Side-chain replacements in a nanobody against a Prevotella DUF4174 protein

The starting design was a 121-residue nanobody that sat against a DUF4174 domain-containing protein from Prevotella, using all three CDRs and part of its framework. All structures and binding outcomes here were computed, and none was checked by experiment.

Target: MKYCKFVFITLMLFSFTTTITAKEDYKAAKVYMFGLSESFNDSTVNFTDIQAVDAFVENNHTHFLINRDEYSYQLRYYIESRQLNSNPTCIVIYAFTEKEAMKKYIKLQERYTKKAKQKYIVNAIPSSQFKFKTVLPDELRKELIQRQDETEEKVEKP

Starting nanobody: QVQLVESGGGLVQPGGSLRLSCAASGFTISNYLMTWVRQAPGKGPEWIATISRRGKLVYADSTKGRFTISRDNAKNTLYLQMTSLKPEDTALYYCARIQSGLIDFGENIYRGPGTQVTVSS

Co-folded model of the target and the binder:
């Protein structure tokens, strides 16, 4: 009498549970950021220092800074409140390393000093006077807006 | 009246762990985005982590993997679990209620007085 051997295929699946969760549209990243303010109506160009900012980037191959326009708005608000340019245009430039940010900073300043056909006054804004504030990703910002709307509705009298 | 009170700081050796607590009164923490921030002497404030109303956890890149934010809604208390502590983590740690879509460490933040964490041999 021969017994049929049931072979237990015990695959030692080590739990390589790749937890395939849907990835967020964003990821946290430290960026090295500076800003520039200029105006058609005056010859002054205002540069911030290079600042390390805890920010959010797109969770894809490009890693573009999320809400870059909000960082530009922060600088614009500061420039307008201090009247450093009238009707300013504000630009934010960033890199993922301090060295790359410095290269961009120097190159951009050369456009207003060495390479400009018109004479500019280049003014520095130190980080002691202006600091970029981290902008939350849209998912979290929507929670703030929704909370404010709920509070305003509940304050209404019958 | 809105009030936040941090506790659980102290002196700890490198590689050690601490759990910070933040007791809230005058508001319900689950109705707000809550955050931890630290400030080392002579430096600007540094964002650490945020927990959303819905319980979403978001960490700054510098502390990801070592620090864990959590809350206990029944106790109205926010927590920061810190592990693998380094001398660079020496700072005043405070919790805050976020008021705007910016992590603003100045005018638009309700915060506590903070709890000192010192990592030193």
């Amino acid at each position: 009498m021969k017994y049929c051997k049931f072979v237990f295929i015990t695959l030692m699946l080590f739990s390589f549970t790749t937890t395939i969760t849907a990835k967020e549209d964003y990821k946290a990243a430290k960026v090295y950021m500076f800003g520039l303010s200029e105006s058609f109506n005056d010859s002054t160009v205002n540069f911030t220092d290079i600042q390390a900012v805890d920010a959010f980037v797109e969770n894809n191959h490009t890693h573009f800074l999320i809400n870059r326009d909000e960082y530009s708005y922060q600088l614009r608000y500061y420039i307008e409140s201090r009247q450093l340019n009238s009707n300013p245009t504000c630009i934010v430039i960033y890199a993922f390393t301090e060295k790359e940010a410095m290269k961009k900073y120097i190159k951009l300043q050369e456009r207003y000093t060495k390479k400009a056909k018109q004479k500019y006054i280049v003014n520095a804004i130190p980080s002691s006077q202006f600091k970029f504030k981290t902008v939350l990703p849209d998912e979290l910002r929507k929670e703030l807006i929704q909370r404010q709307d709920e509070t305003e509705e509940k304050v209404e009298k019958p | 009246q809105v009030q936040l009170v941090e506790s659980g700081g102290g002196l700890v050796q490198p590689g050690g762990s601490l759990r910070l607590s933040c007791a809230a009164s005058g508001f319900t923490i689950s109705n707000y985005l809550m955050t931890w921030v630290r400030q080392a002497p002579g430096k600007g404030p540094e964002w650490i982590a945020t927990i959303s109303r819905r319980g979403k956890l978001v960490y700054a890149d510098s502390t990801k993997g070592r620090f864990t934010i959590s809350r206990d809604n029944a106790k109205n208390t926010l927590y920061l679990q810190m592990t693998s502590l380094k001398p660079e983590d020496t700072a005043l740690y405070y919790c805050a209620r976020i008021q705007s879509g910016l992590i603003d460490f100045g005018e638009n933040i309700y915060r506590g007085p903070g709890t000192q964490v010192t990592v030193s041999s």

Numbering is sequential along each chain and follows no antibody scheme. Binder L33 in CDR1 rested on target L140 and L144, while S52 and R53 in CDR2 hydrogen-bonded to target E143 on the same helix. Framework W47 lay against the target strand carrying D54 and F56, and CDR3 ran along the target loop from K133 to L136. Each design was made from the best one so far, called the template.

1. G to D at position 101, I to H at 103 and F to R at 105, all in CDR3: predicted binding went up sharply. The pose shifted. G101 and I103 had made backbone hydrogen bonds to target L136 and T134; now D101 formed a salt bridge with target K133, and H103 only grazed the target. Where F105 had no steady partner, R105 paired with target E70 and leaned on Y73. Charge matching plausibly helped, though no replacement was tested alone. This became the template.

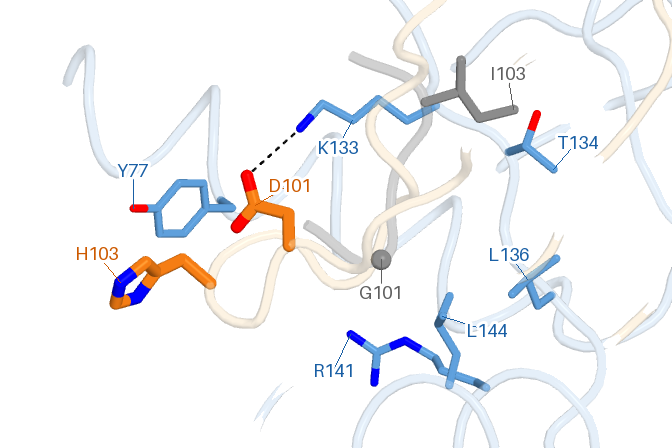
G to D at 101 and I to H at 103 near target Y77, K133, T134 and L136, with old side chains gray, new ones orange and target residues blue. The close-ups each come from a single predicted structure, whose polar contacts are dashed; only those that persist from model to model count as bonds in the text.

2. With N to D at position 31 and E to V at 107, the modelled association improved. In CDR1, a hydrogen bond to target R147 became a salt bridge. In CDR3, V107 gave up a salt bridge to target R141, kept its backbone bond to T134 and packed against T134 as well as L136. Either the new charge pair or the nonpolar packing could explain the gain, and both replacements were carried forward.

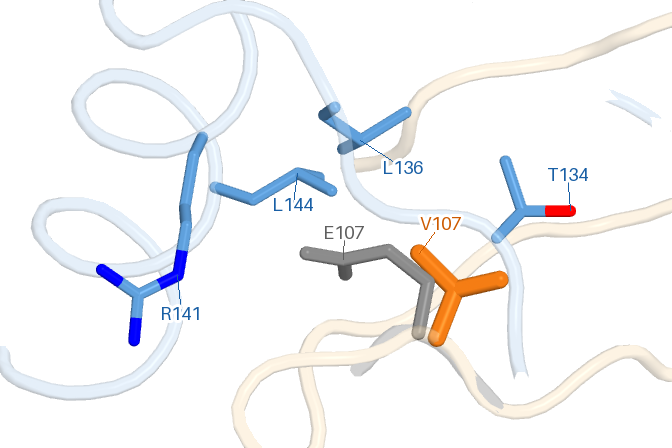
E to V at 107 beside target T134, L136 and R141.

3. As for R to K at position 54 and G to N at 106, this design was predicted to bind more loosely. K54 in CDR2 touched target E143 just as arginine had. N106 pressed on target K133, which glycine had only brushed, and binder D101 lost its salt bridge to that lysine. Crowding there may have been the cost.

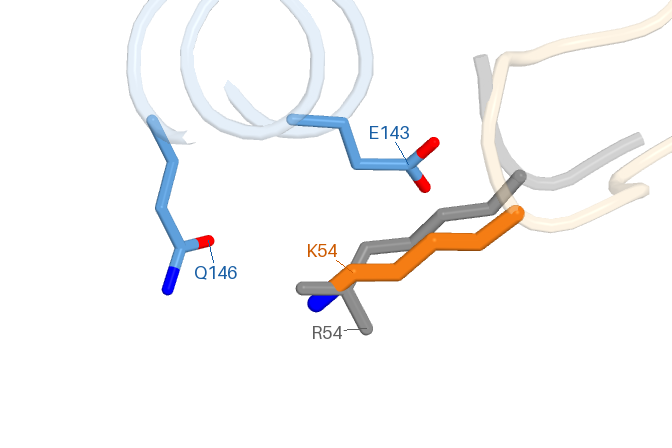
R to K at 54 beside target E143 and Q146.

4. S to H at position 52, R to N at 105 and G to L at 106 left a far weaker predicted binder. It could not be placed reliably, so its contacts were unknown. In the template, S52 had bonded to target E143 and R105 to target E70. Added bulk at two small positions was a possible cause.

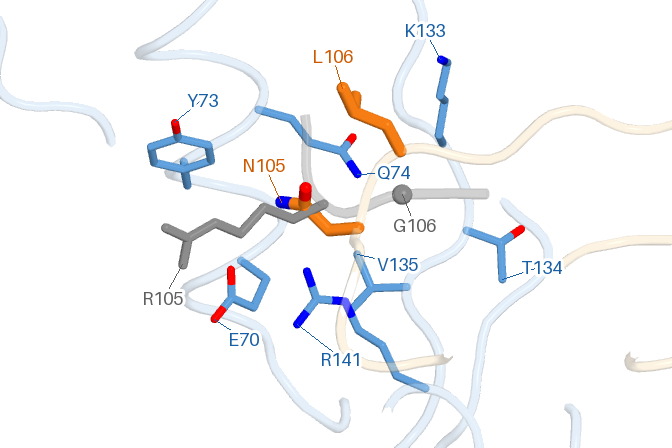
R to N at 105 and G to L at 106, laid onto the template's pose near target E70, Y73 and K133.

5. Computed binding strength with S to R at position 52, Y to E at 59 and S to R at 100 was far lower than the template's. R52 formed a salt bridge with target E143, and R100 reached target D149. But the pose shifted, position 59 lost its backbone pairing with target A28, and framework hydrogen bonds to target K30 and D54 disappeared. The new charge pairs apparently could not make up for a looser hold on the strands.

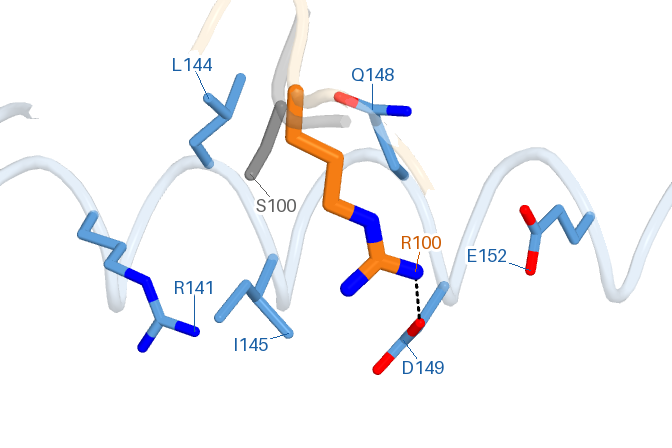
S to R at 100 among target L144, I145, Q148 and D149.

6. R to W at position 105 had a roughly neutral effect on predicted binding. Tryptophan exchanged the salt bridge for packing across target E70, Y73 and Q74, and removed a positive charge near target R141. These effects may have cancelled. The template kept arginine.

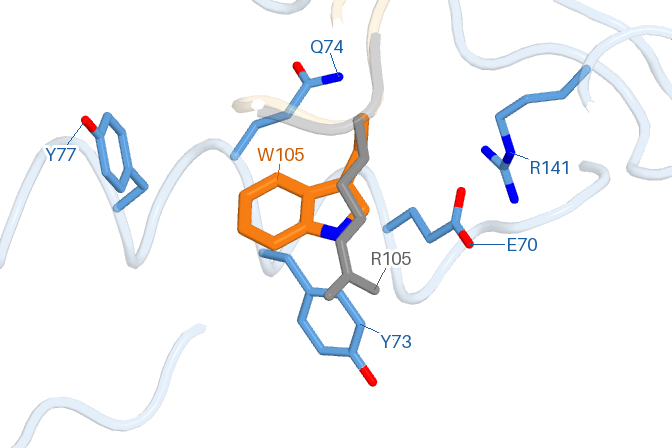
R to W at 105 beside target E70, Y73 and Q74.

7. V to L at position 58, S to K at 100 and R to Y at 105: predicted binding fell steeply. V58 in CDR2 had fitted against target Y26, K27 and F56, whereas leucine met E24, Y26 and L140, and binder W47 lost a hydrogen bond to target D54. K100 hardly engaged, and Y105 replaced the salt bridge to target E70 with packing. A disturbed fit around 58 was a reasonable suspect, but it was not isolated.

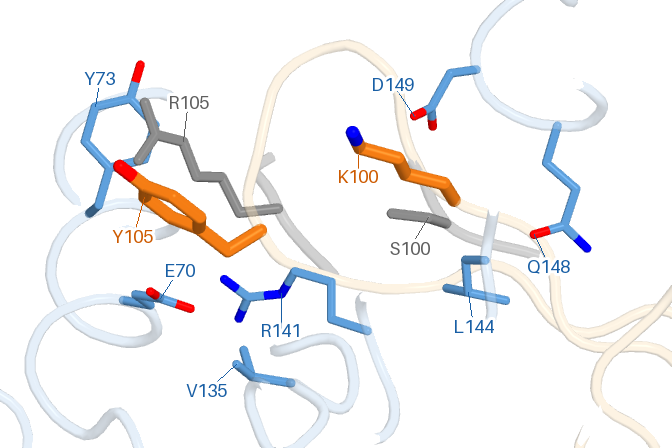
R to Y at 105 and S to K at 100 with target E70, Y73, L144 and Q148.

8. With S to H at position 52 and S to T at 100, the modelled association deteriorated. The nanobody adopted a different pose, in which T100 touched target I145 but H52 lacked serine's hydrogen bond to target E143. Each design that enlarged residue 52 had fared worse, suggesting limited room there, although other replacements always came along.

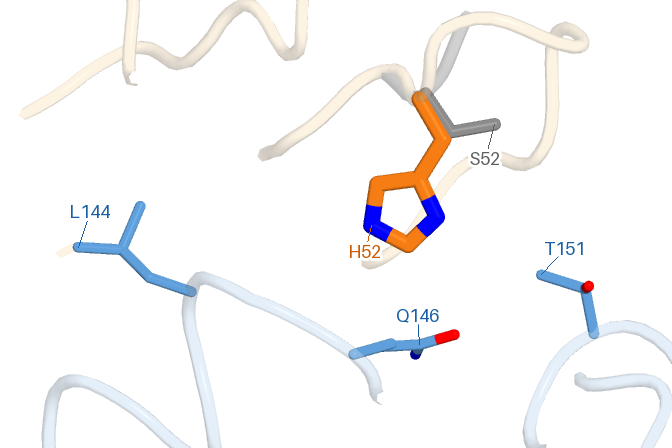
S to H at 52 near target L144 and T151, with the old binder laid onto the new pose.

9. As for H to S at position 103 and R to Y at 105, the design was expected to bind much like the template. H103 had only skimmed target Y73 and Y77, and serine found no lasting contact. Y105 lay against target E70 and Y73, much as tryptophan had, making it an unlikely sole cause of the drop in design 7. Neither replacement was kept.

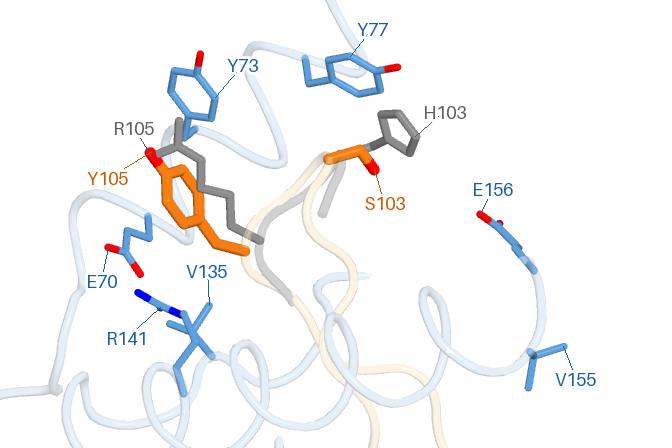
R to Y at 105 and H to S at 103 near target E70, Y73 and Y77.

10. S to Y at position 100 made the nanobody a stronger predicted binder. Serine had scarcely reached the target helix. Tyrosine packed against its R141, L144 and I145 and made a backbone hydrogen bond with Q148, while binder H103 gained one with target Y73. The ring probably covered nonpolar surface that serine had left open. This single replacement gave the new template.

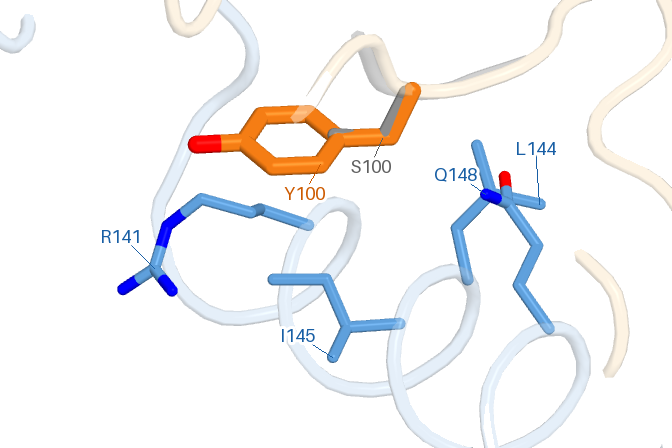
S to Y at 100 among target R141, L144, I145 and Q148.

11. Predicted binding strength with D to N at position 31, D to N at 104 and G to P at 106 was far below the template's. No dependable pose emerged. The amides removed charges that had paired with target R147 and K133, and proline would restrict the CDR3 backbone where glycine had allowed freedom. Any of these could have contributed.

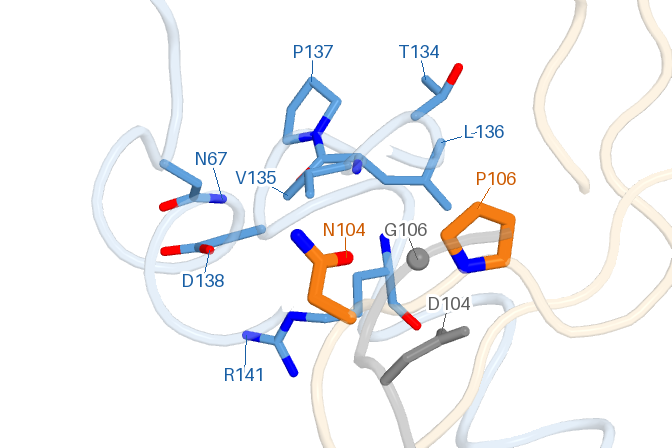
D to N at 104 and G to P at 106, laid onto the template's pose near target T134, V135 and L136.

12. Y to M at position 100 with D to P at 101 was unfavorable for computed binding. Methionine still touched target R141, L144 and Q148 but no longer I145, and binder H103 lost its bond to target Y73. Proline gave up the salt bridge to target K133 and found no other partner. The loss of the ring, the charge or loop flexibility might have been responsible.

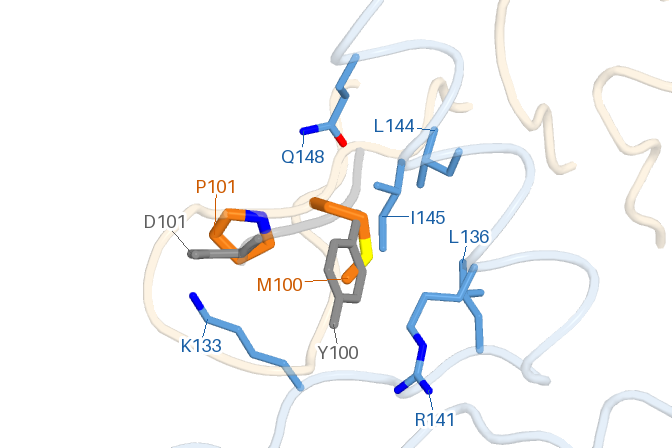
Y to M at 100 and D to P at 101 with target K133, R141, L144 and I145.

13. Y to N at position 32 in CDR1: predicted binding stayed flat. Tyrosine had made only glancing contact with target L144, and asparagine had no steady contact, so there was probably little to lose. The template was unchanged.

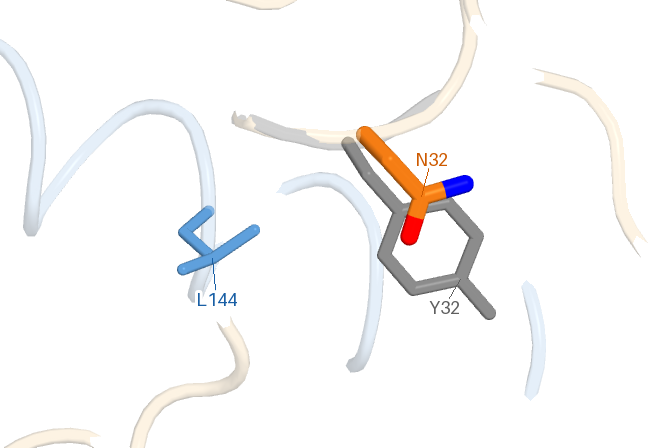
Y to N at 32 near target L144.

14. With K to R at position 56 in CDR2, the modelled association held. Arginine kept the salt bridge to target E139 and added hydrogen bonds to target Y26 and the E24 backbone. Binder K64 meanwhile lost its salt bridge to target E24, perhaps offsetting them. Lysine stayed.

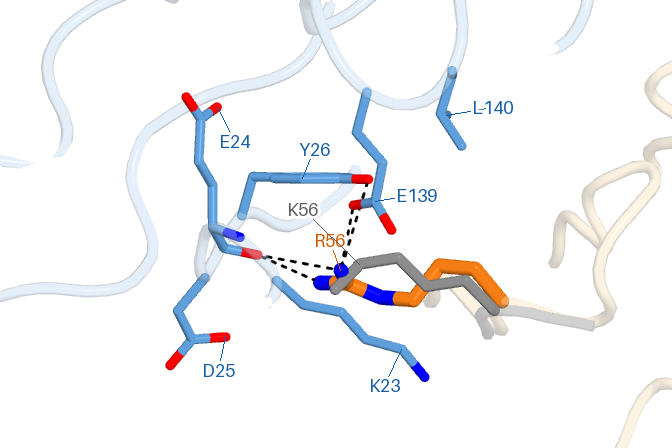
K to R at 56 among target E24, Y26, E139 and L140.

15. As for R to V at position 105, the design was predicted to bind more loosely. Valine still touched target E70 and Y73 but could not form the salt bridge. Since tryptophan and tyrosine had been tolerated without that bridge, valine probably offered too little surface to compensate.

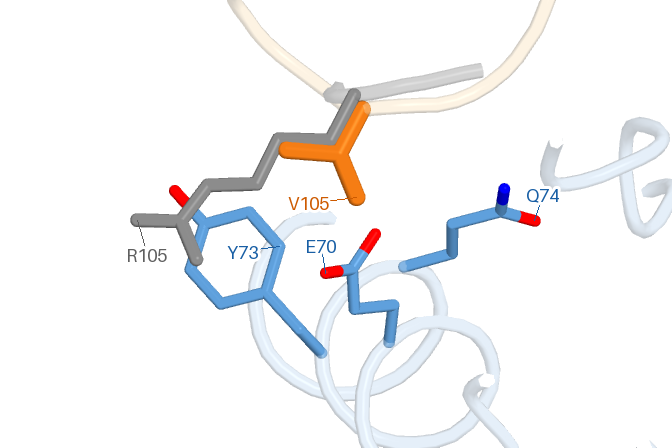
R to V at 105 beside target E70, Y73 and Q74.

The best overall was design 10, predicted to bind far better than the start. It carried D31, Y100, D101, H103, R105 and V107.

Final nanobody: QVQLVESGGGLVQPGGSLRLSCAASGFTISDYLMTWVRQAPGKGPEWIATISRRGKLVYADSTKGRFTISRDNAKNTLYLQMTSLKPEDTALYYCARIQYDLHDRGVNIYRGPGTQVTVSS

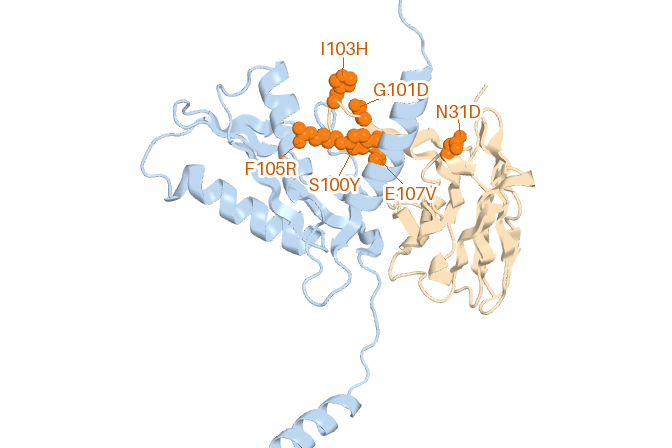
The final complex, with the target pale blue, the binder pale orange and side chains that differ from the start as orange spheres.

On the target helix from E139 to Q148, the predictions favored a large aromatic at binder position 100, where tyrosine gave the only gain traced to one replacement. The best design also had nonpolar L33 on that helix's leucines, small polar S52 at target E143 and a positive residue at 56 facing target E139. Acidic side chains at 31, 101 and 104 met target R147 and K133, while V107 lay along the target loop and W47, V58 and Y59 held the strands.

Opposite target E70 and Y73, the predictions favored arginine or a broad aromatic at binder position 105 over valine. Binder positions 32 and 103 tolerated smaller polar residues. On the less certain evidence of combined replacements, the things to avoid were enlarging binder S52, V58 or G106, removing those acidic charges, putting proline at 101 or 106, and trading strand contacts for extra salt bridges.